A surface that mixes glutamates, exposed aromatic rings and open stretches of backbone poses a difficult chemical problem: a binder must cover the rings while replacing the water it strips from the polar groups beside them. The target here, an SMI1/KNR4 family protein from Caudoviricetes, presents such a surface to a nanobody of 123 residues. All structures and binding changes are computed predictions rather than measurements.

Target sequence: MTEEQFKEVSELIPNVYHELFECKEDIASRFEIPLSELEGLEILYAFYEYEDYSGSATVFYYDPKYQSYFEVRGGHCSCYGLEGQWEPEEIGFHTTFIEYIKRVNYKY

Starting nanobody: QVQLVESGGALVQPGGSLRLSCAASGFTFSIYVMRWYRQAPGKEREWVAGILPSSGSTSYEDSVKGRFTISRDDARNTVYLQMNSLKPEDTAVYYCAAASRGRGYGPRAKQYWGQGTQVTVSS

In silico complex, binder last:
């Protein structure tokens, strides 16, 4: 991701980690994936909230290997966590990503 | 069985043009992101251009912007790279690549590769 692209993303998403996610290692731990699977990824947004016996998670990241942006969403009830839910979906390239995050309802 | 076959690589003079093609089979082409990469001798493979399915949105490495155009023909399961104003630094093996936009392929999107086509820009 270029410095100009990073600056644009940072203005829309000023804080990366939210609620129960404090670092990249927390993402790997909660989704029960090896930390190596996040190696080289640029985490742009990570939110995990557990409220009223219901969990909700959203992660946006950039993968330099694809020059593209990805989304992971997870949700669960009190009986489960985020395990098995690391299933990235490609959002698109930078302009597509910027348009997408302007439209989606996420917490800063 | 996924198969990507690149063609159109040739020897050209600086300032010349080439059109590369990549014929795809073995997957639902219309839901795949198609990309071109290139690898010069002794260098790491680098991303050149990409095109999204459906919207047809495109993106380019800075050094090829304005000179290269990626396009796709979903009816023919083919992606193209039109290369204009070629320079000696464009000399490389060019690879076609495909990745599903859909969920759950590997830890990160699994990408399929062609075998490459040689482009040589020399006077």
């Amino acid at each position: 991701m270029t410095e100009e692209q990073f600056k644009e993303v940072s203005e829309l998403i000023p804080n990366v980690y939210h609620e129960l996610f404090e670092c990249k290692e927390d993402i790997a731990s909660r989704f029960e994936i090896p930390l190596s699977e996040l190696e080289g990824l640029e985490i742009l947004y990570a939110f995990y909230e557990y409220e009223d016996y219901s969990g909700s998670a959203t992660v946006f990241y950039y993968d330099p290997k694809y020059q593209s942006y990805f989304e992971v969403r997870g949700g669960h009830c009190s009986c489960y966590g985020l395990e098995g839910q690391w299933e990235p979906e490609e959002i698109g390239f930078h302009t597509t990503f910027i348009e997408y995050i302007k439209r989606v309802n996420y917490k800063y | 069985q996924v198969q990507l076959v690149e063609s159109g690589g040739a020897l050209v003079q600086p300032g010349g043009s080439l059109r590369l093609s990549c014929a795809a089979s073995g997957f639902t082409f219309s839901i795949y992101v198609m990309r071109w990469y290139r690898q010069a001798p002794g260098k790491e493979r680098e991303w050149v251009a990409g095109i999204l399915p459906s919207s047809g949105s495109t993106s380019y490495e800075d050094s090829v912007k304005g000179r290269f155009t990626i396009s796709r023909d979903d009816a023919r399961n083919t992606v193209y790279l039109q290369m204009n104003s070629l320079k000696p630094e464009d000399t490389a093996v060019y690879y076609c690549a495909a990745a599903s936009r859909g969920r759950g392929y590997g830890p990160r999107a699994k990408q399929y590769w062609g075998q490459g086509t040689q482009v040589t820009v020399s006077s």

Numbering runs sequentially along each chain, and every mutation is in the binder. At the outset, the binder's R35 and R101 both engage target E90, while its CDR2 loop lies against target G92 and F93. Framework residues Y37 and W47 meet target K65 and Q67, respectively.

The first variant carries Q111E in CDR3, where the glutamine rests against target Y66. Its predicted bond with the target is stronger than that of the starting design. The glutamate keeps the packing, hydrogen-bonds to Y66 and forms a salt bridge with target K65, while binder Y105 gains contact with target P88. A carboxylate probably helps by serving both neighbors without adding bulk. Q111E is carried forward.

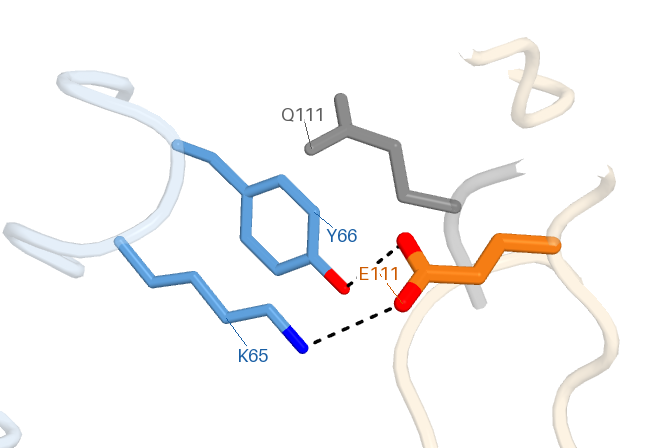
Q111E beside target K65 and Y66, with the old side chain in gray, the new one in orange and target residues in blue. Throughout, dashed lines are the polar contacts of just the one model drawn; the text counts only contacts that most of the models share.

S57L replaces a CDR2 serine that only grazes target F93 and T96. The prediction is sharply reduced binding relative to the best design so far. No reliable bound arrangement emerges, so any explanation is tentative, but a bulky hydrocarbon may sit poorly beside the threonine's hydroxyl.

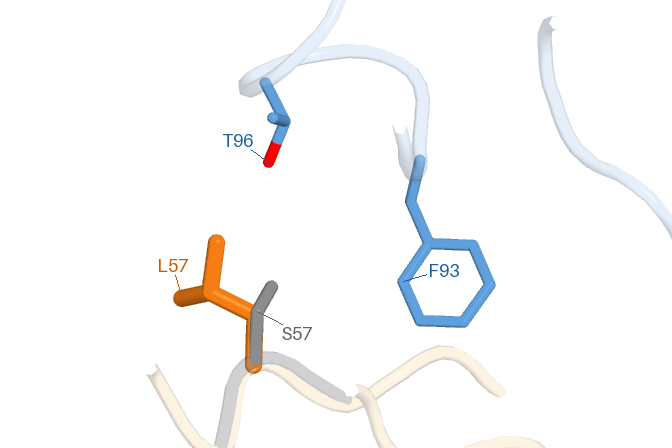
S57L laid onto the earlier design's pose, with target F93 and T96.

Y105F removes the hydroxyl from a CDR3 tyrosine that lies against target Y66, F70, P88 and E90 and hydrogen-bonds to E90. The mutation leaves the modelled binder about as sticky as before. Yet the phenylalanine merely brushes target E87, so the contacts do not explain the tolerance. The tyrosine stays.

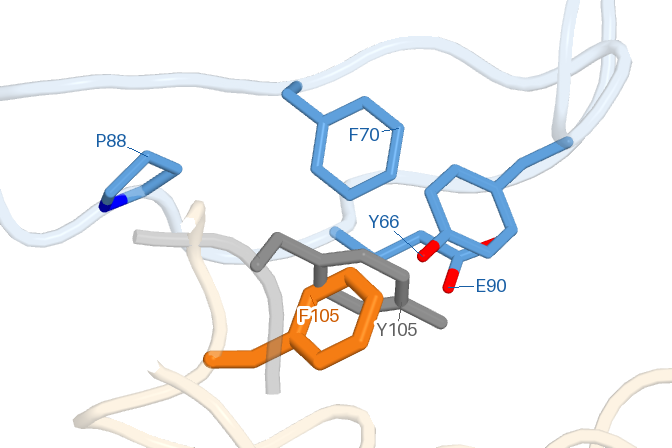
Y105F with target Y66, F70, P88 and E90.

S59Y puts a large ring in place of a CDR2 serine that touches target F93. With this mutation, the binder is expected to bind far less tightly. The complex becomes uncertain, possibly because the space beside F93 is too small for a tyrosine.

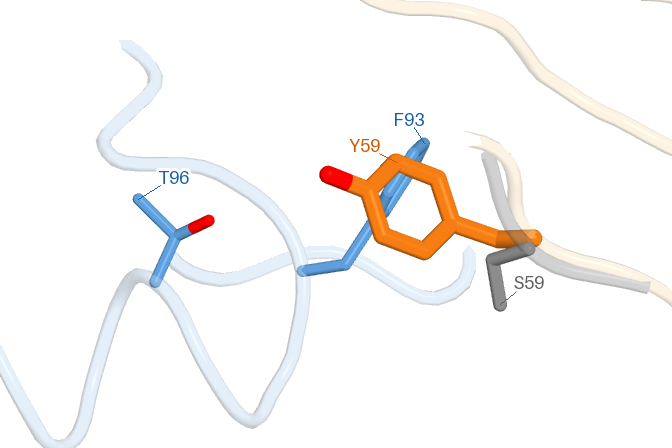
S59Y superimposed on the earlier pose, near target F93 and T96.

R35S shortens a CDR1 arginine that forms a salt bridge with target E90, leans on target Y66 and hydrogen-bonds to that tyrosine's backbone. Given this mutation, the binder is predicted to bind much worse, and it cannot be placed with confidence. Serine presumably lacks both the reach and the charge to link those two residues.

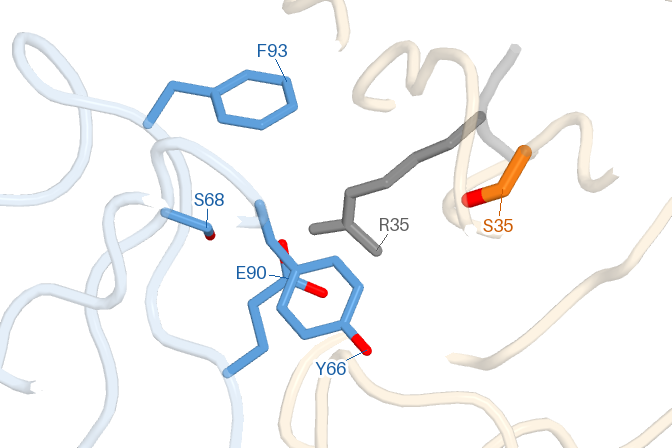
R35S among target Y66, S68, E90 and F93.

G50M adds a side chain in CDR2, where glycine makes only glancing contact with target F93. It amounts to a large downgrade in predicted binding. There is no dependable structure to inspect, but the absence of a side chain may be what lets the target approach.

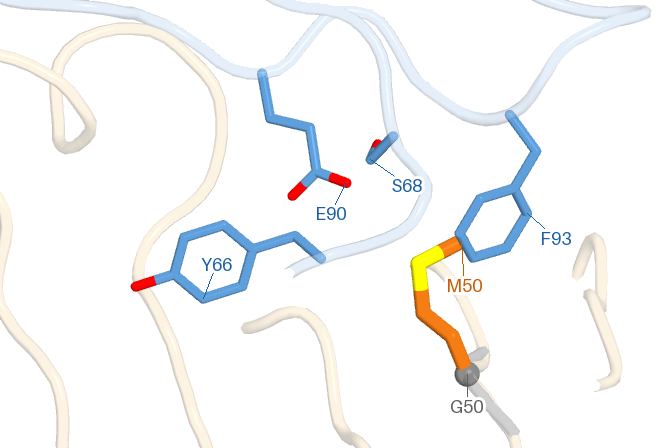
G50M placed on the earlier pose, with target Y66, S68, E90 and F93.

V33N exchanges a CDR1 valine, nestled against target E90, for a polar residue of similar size. In this variant the computed association is far weaker than in the best design so far, and its geometry is unresolved. One possibility is that the amide loses its water without finding a good hydrogen-bond partner.

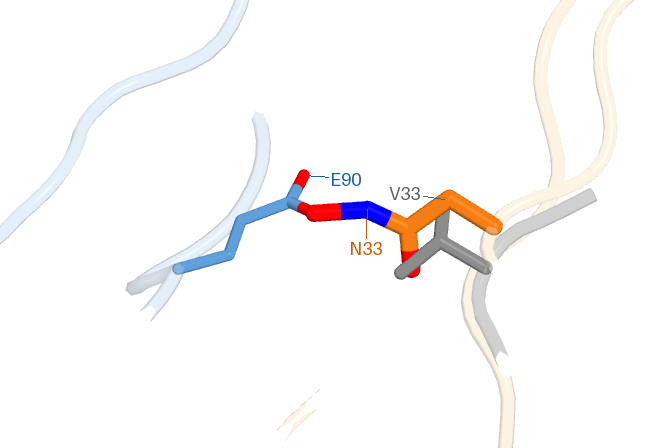
V33N next to target E90.

G104R introduces a long, positive side chain at a CDR3 glycine that skims target Y66. The prediction is enhanced binding. The arginine itself finds no steady partner in this structure, but its surroundings change: binder R103 recovers a salt bridge with target E87 that the starting design also has, V33 leaves target E90, and Y105 leaves target Y66 and F70. The gain may come from a reshaped loop or from general attraction to an acidic surface. G104R joins Q111E in the best design so far.

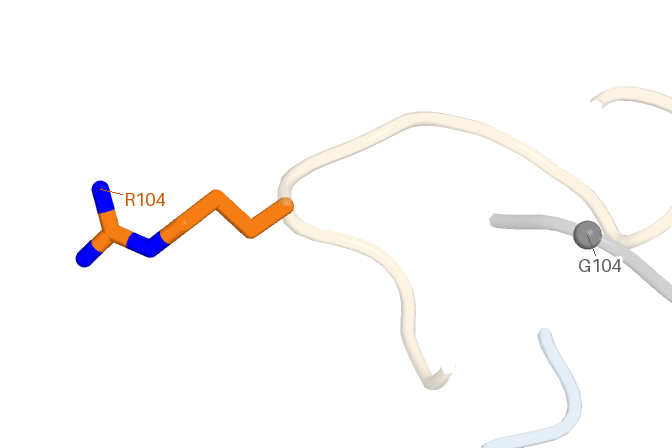
G104R with the old binder laid onto the new pose and no target residue near enough to draw.

E111L substitutes a hydrocarbon for the glutamate that pairs with target K65 and both packs against and hydrogen-bonds to target Y66. It renders the binder much less sticky in the prediction, with no settled placement on the target. Leucine could still cover a ring, which suggests that packing alone is insufficient here.

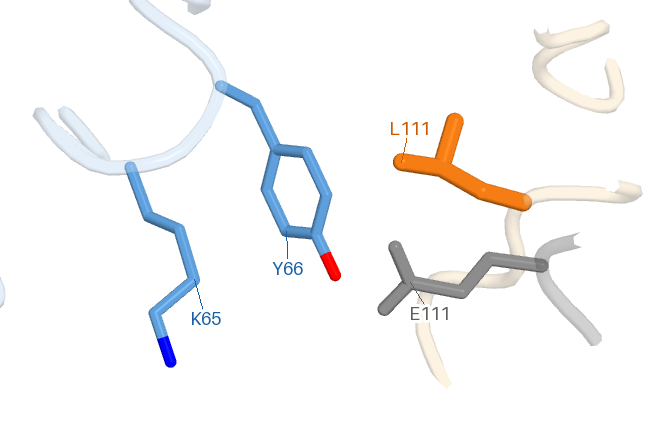
E111L beside target K65 and Y66.

R101F alters a CDR3 arginine that lies along target E90, shares a backbone-to-backbone hydrogen bond with it, and donates further bonds to the backbone of target E90 and I91. The binder is now expected to hold less tightly. Phenylalanine lies across target E90, I91 and G92, but the hydrogen bonds disappear, and the broader packing apparently fails to repay them.

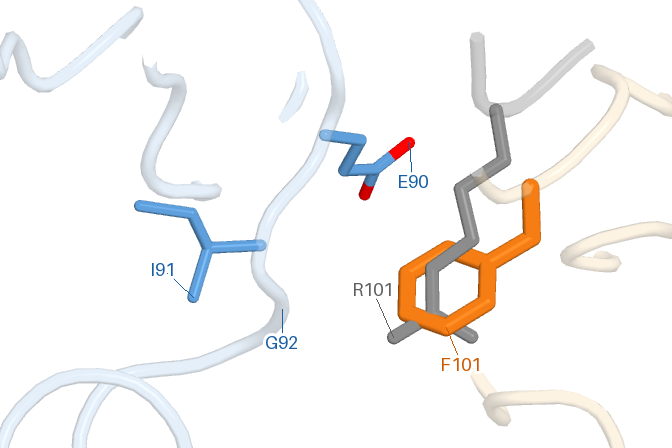
R101F with target E90, I91 and G92.

E111V places a short, branched side chain where glutamate engages target K65 and Y66. If the binder carries it, binding is predicted to be far worse. No trustworthy complex results. Since valine fares as leucine does, the missing polar group is a likelier cause than the particular shape.

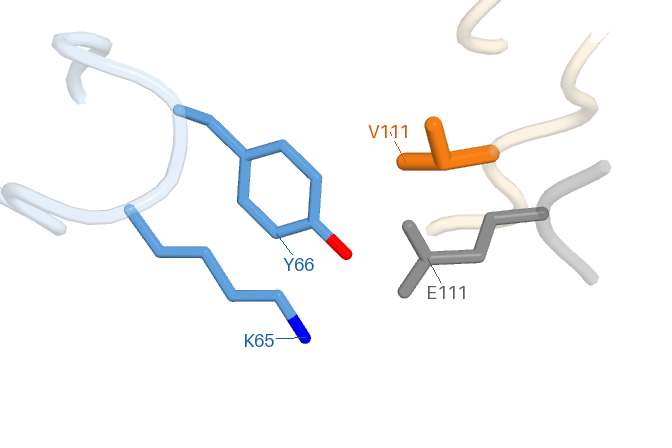
E111V near target K65 and Y66.

E111R reverses the charge of that same partner of target K65 and Y66. This is a severe downgrade to modelled binding, and the binder's position is left in doubt. Arginine can form hydrogen bonds, but it is longer than glutamate and would probably repel the lysine.

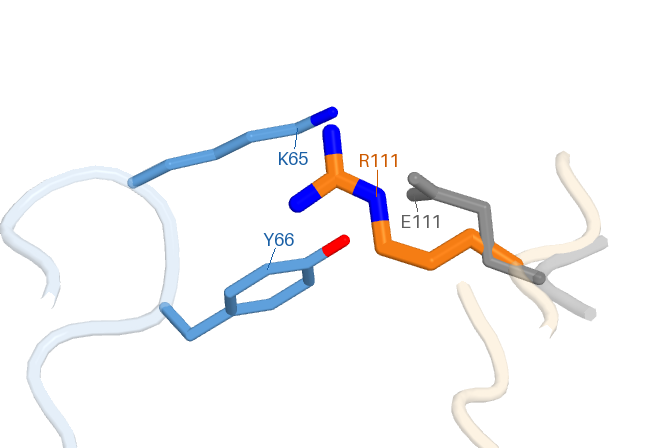
E111R overlaid on the earlier pose, with target K65 and Y66.

S57D brings a carboxylate to the serine position that lightly touches target F93 and T96. In this variant the predicted interaction is stronger than in the best design so far. The aspartate hydrogen-bonds to T96, plausibly turning a loose contact with a target helix into a specific one. Binder E111 meanwhile loses its salt bridge with target K65, so that pairing seems not to be essential. S57D is retained alongside Q111E and G104R.

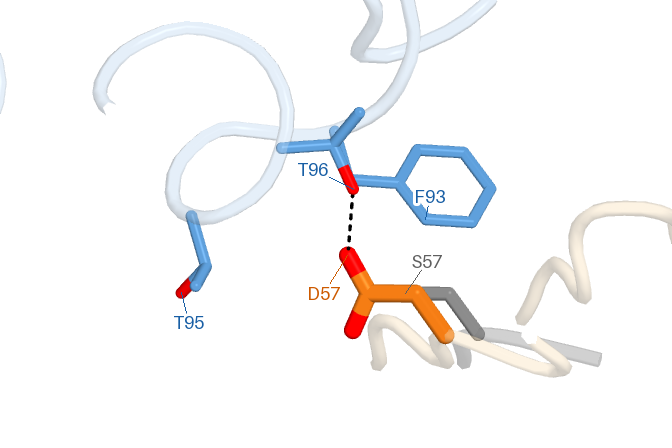
S57D with target F93, T95 and T96.

G50D puts an aspartate at the glycine bordering target F93. The calculation points to greatly reduced binding and yields no clear docking arrangement. With both an oily and a charged replacement faring badly, lack of room or a need for glycine's backbone freedom is the simplest inference.

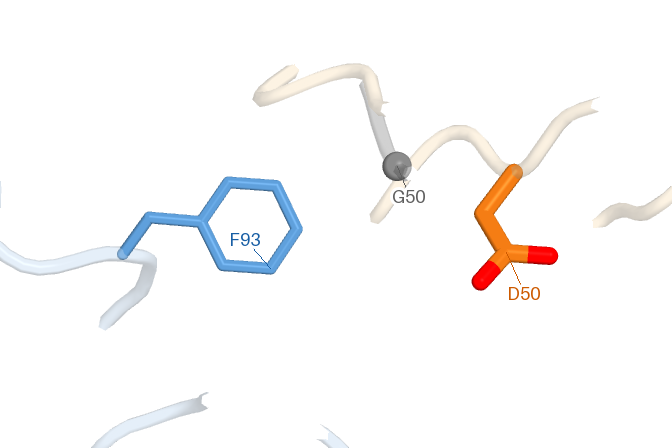
G50D beside target F93.

R103D reverses the charge of the CDR3 arginine that pairs with target E87. It makes the modelled binder far less sticky. The aspartate only grazes target P88, and binder R101 loses a hydrogen bond to the backbone of target E90. Binder R104, which in the best design so far now bridges to target E71 close to the like-charged target R73, moves away from both. Repulsion from the target's glutamates probably disturbs the loop as a whole.

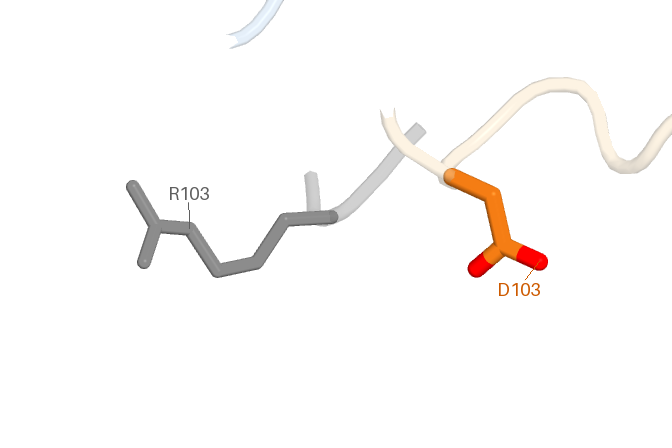
R103D with the old binder superimposed on the new pose and no target residue within drawing range.

R101N offers a short amide in place of the arginine that bonds to the backbone of target E90 and I91. With it, the binder is expected to bind much less tightly. The asparagine still touches E90 but makes none of the hydrogen bonds. Although binder V33 regains contact with E90, R103 and R104 lose their salt bridges to target E87 and E71, respectively. The arginine at 101 thus appears to help position its neighbors.

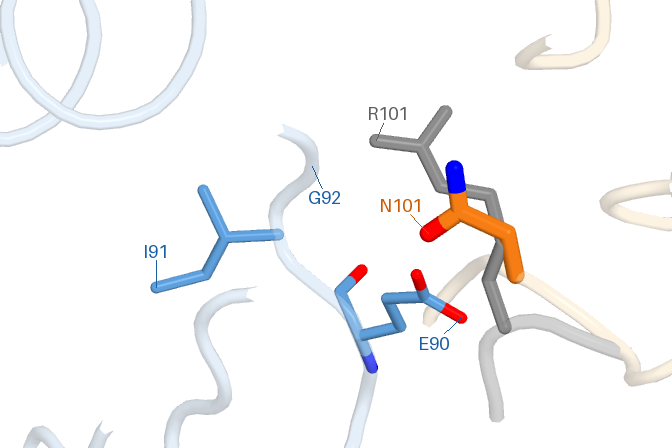
R101N against target E90, I91 and G92.

R101F returns, this time in a binder containing D57, and again replaces the arginine bonded to target E90 and I91. The variant is predicted to bind worse than the best design so far. The ring covers target E90, I91 and G92 without hydrogen bonding, and binder R104 loses its bonds to target E71 and E89. The ring's wider contact may explain why the penalty is milder than with asparagine.

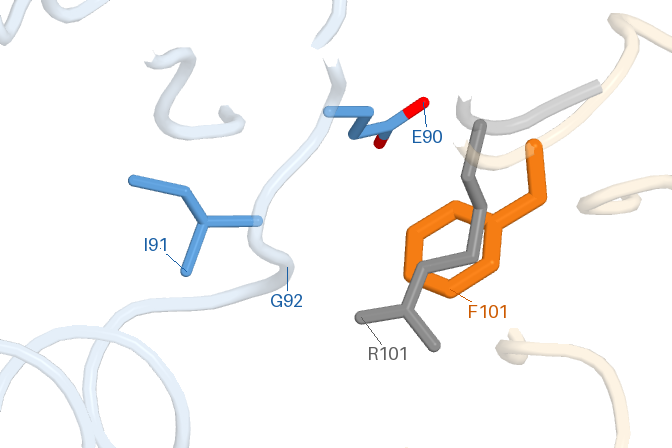
R101F alongside target E90, I91 and G92.

D57E lengthens by one methylene the aspartate that hydrogen-bonds to target T96. It is roughly neutral for predicted binding. The glutamate rests on target F93 and T95 and bonds to the side chains and backbone of T95 and T96, while binder V33 picks up contact with F93. The cost of ordering a more flexible side chain may offset these additions. Aspartate is kept.

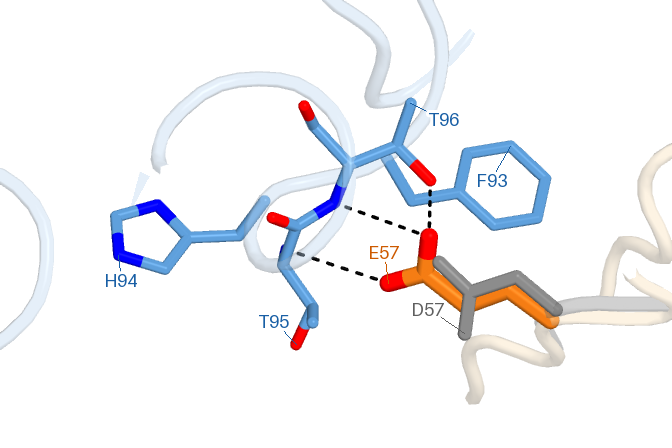
D57E with target F93, H94, T95 and T96.

D57I trades the same partner of target T96 for a branched hydrocarbon. In this variant the computed bond with the target is weaker. Isoleucine scarcely meets target F93 and T96, and binder L52 loses contact with T96, although E111 regains its salt bridge with target K65. Together with the leucine result, this suggests that position 57 needs a hydrogen-bond acceptor more than nonpolar surface.

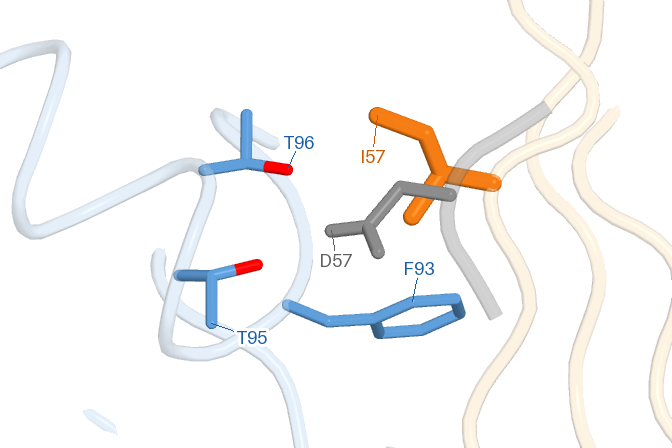
D57I near target F93, T95 and T96.

The best design overall combines S57D, G104R and Q111E. It is predicted to bind far better than the starting nanobody, and its interface is modelled with confidence.

Final sequence: QVQLVESGGALVQPGGSLRLSCAASGFTFSIYVMRWYRQAPGKEREWVAGILPSSGDTSYEDSVKGRFTISRDDARNTVYLQMNSLKPEDTAVYYCAAASRGRRYGPRAKEYWGQGTQVTVSS

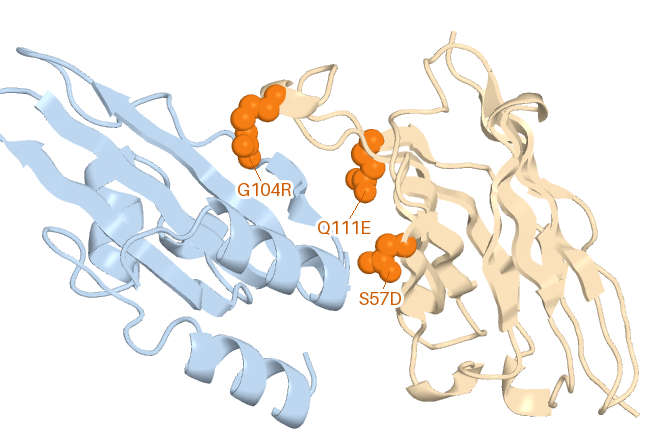
The whole final complex, with the target in pale blue, the binder in pale orange and the side chains of S57D, G104R and Q111E as orange spheres.

The predictions favor a binder that meets this target's glutamates with arginines. R35 pairs with target E90, R101 holds the backbone of target E90 and I91, and R103 pairs with target E87; every replacement tried at these positions lowers predicted binding. In the final model, R108 also reaches target E87, and R104 bridges to target E71 and E89 despite the nearby target R73.

Elsewhere, the predictions favor acidic side chains that accept hydrogen bonds: glutamate at 111 for target Y66, and aspartate or glutamate at 57 for target T96. Around target F93, where binder L52 supplies packing, they favor keeping G50 and S59 small. Valine is preferred to asparagine at 33, whereas 105 tolerates either tyrosine or phenylalanine. The changes to avoid are added bulk at 50 or 59, charge reversal at 103 or 111, and hydrocarbon in place of the hydrogen-bonding groups at 57, 101 and 111.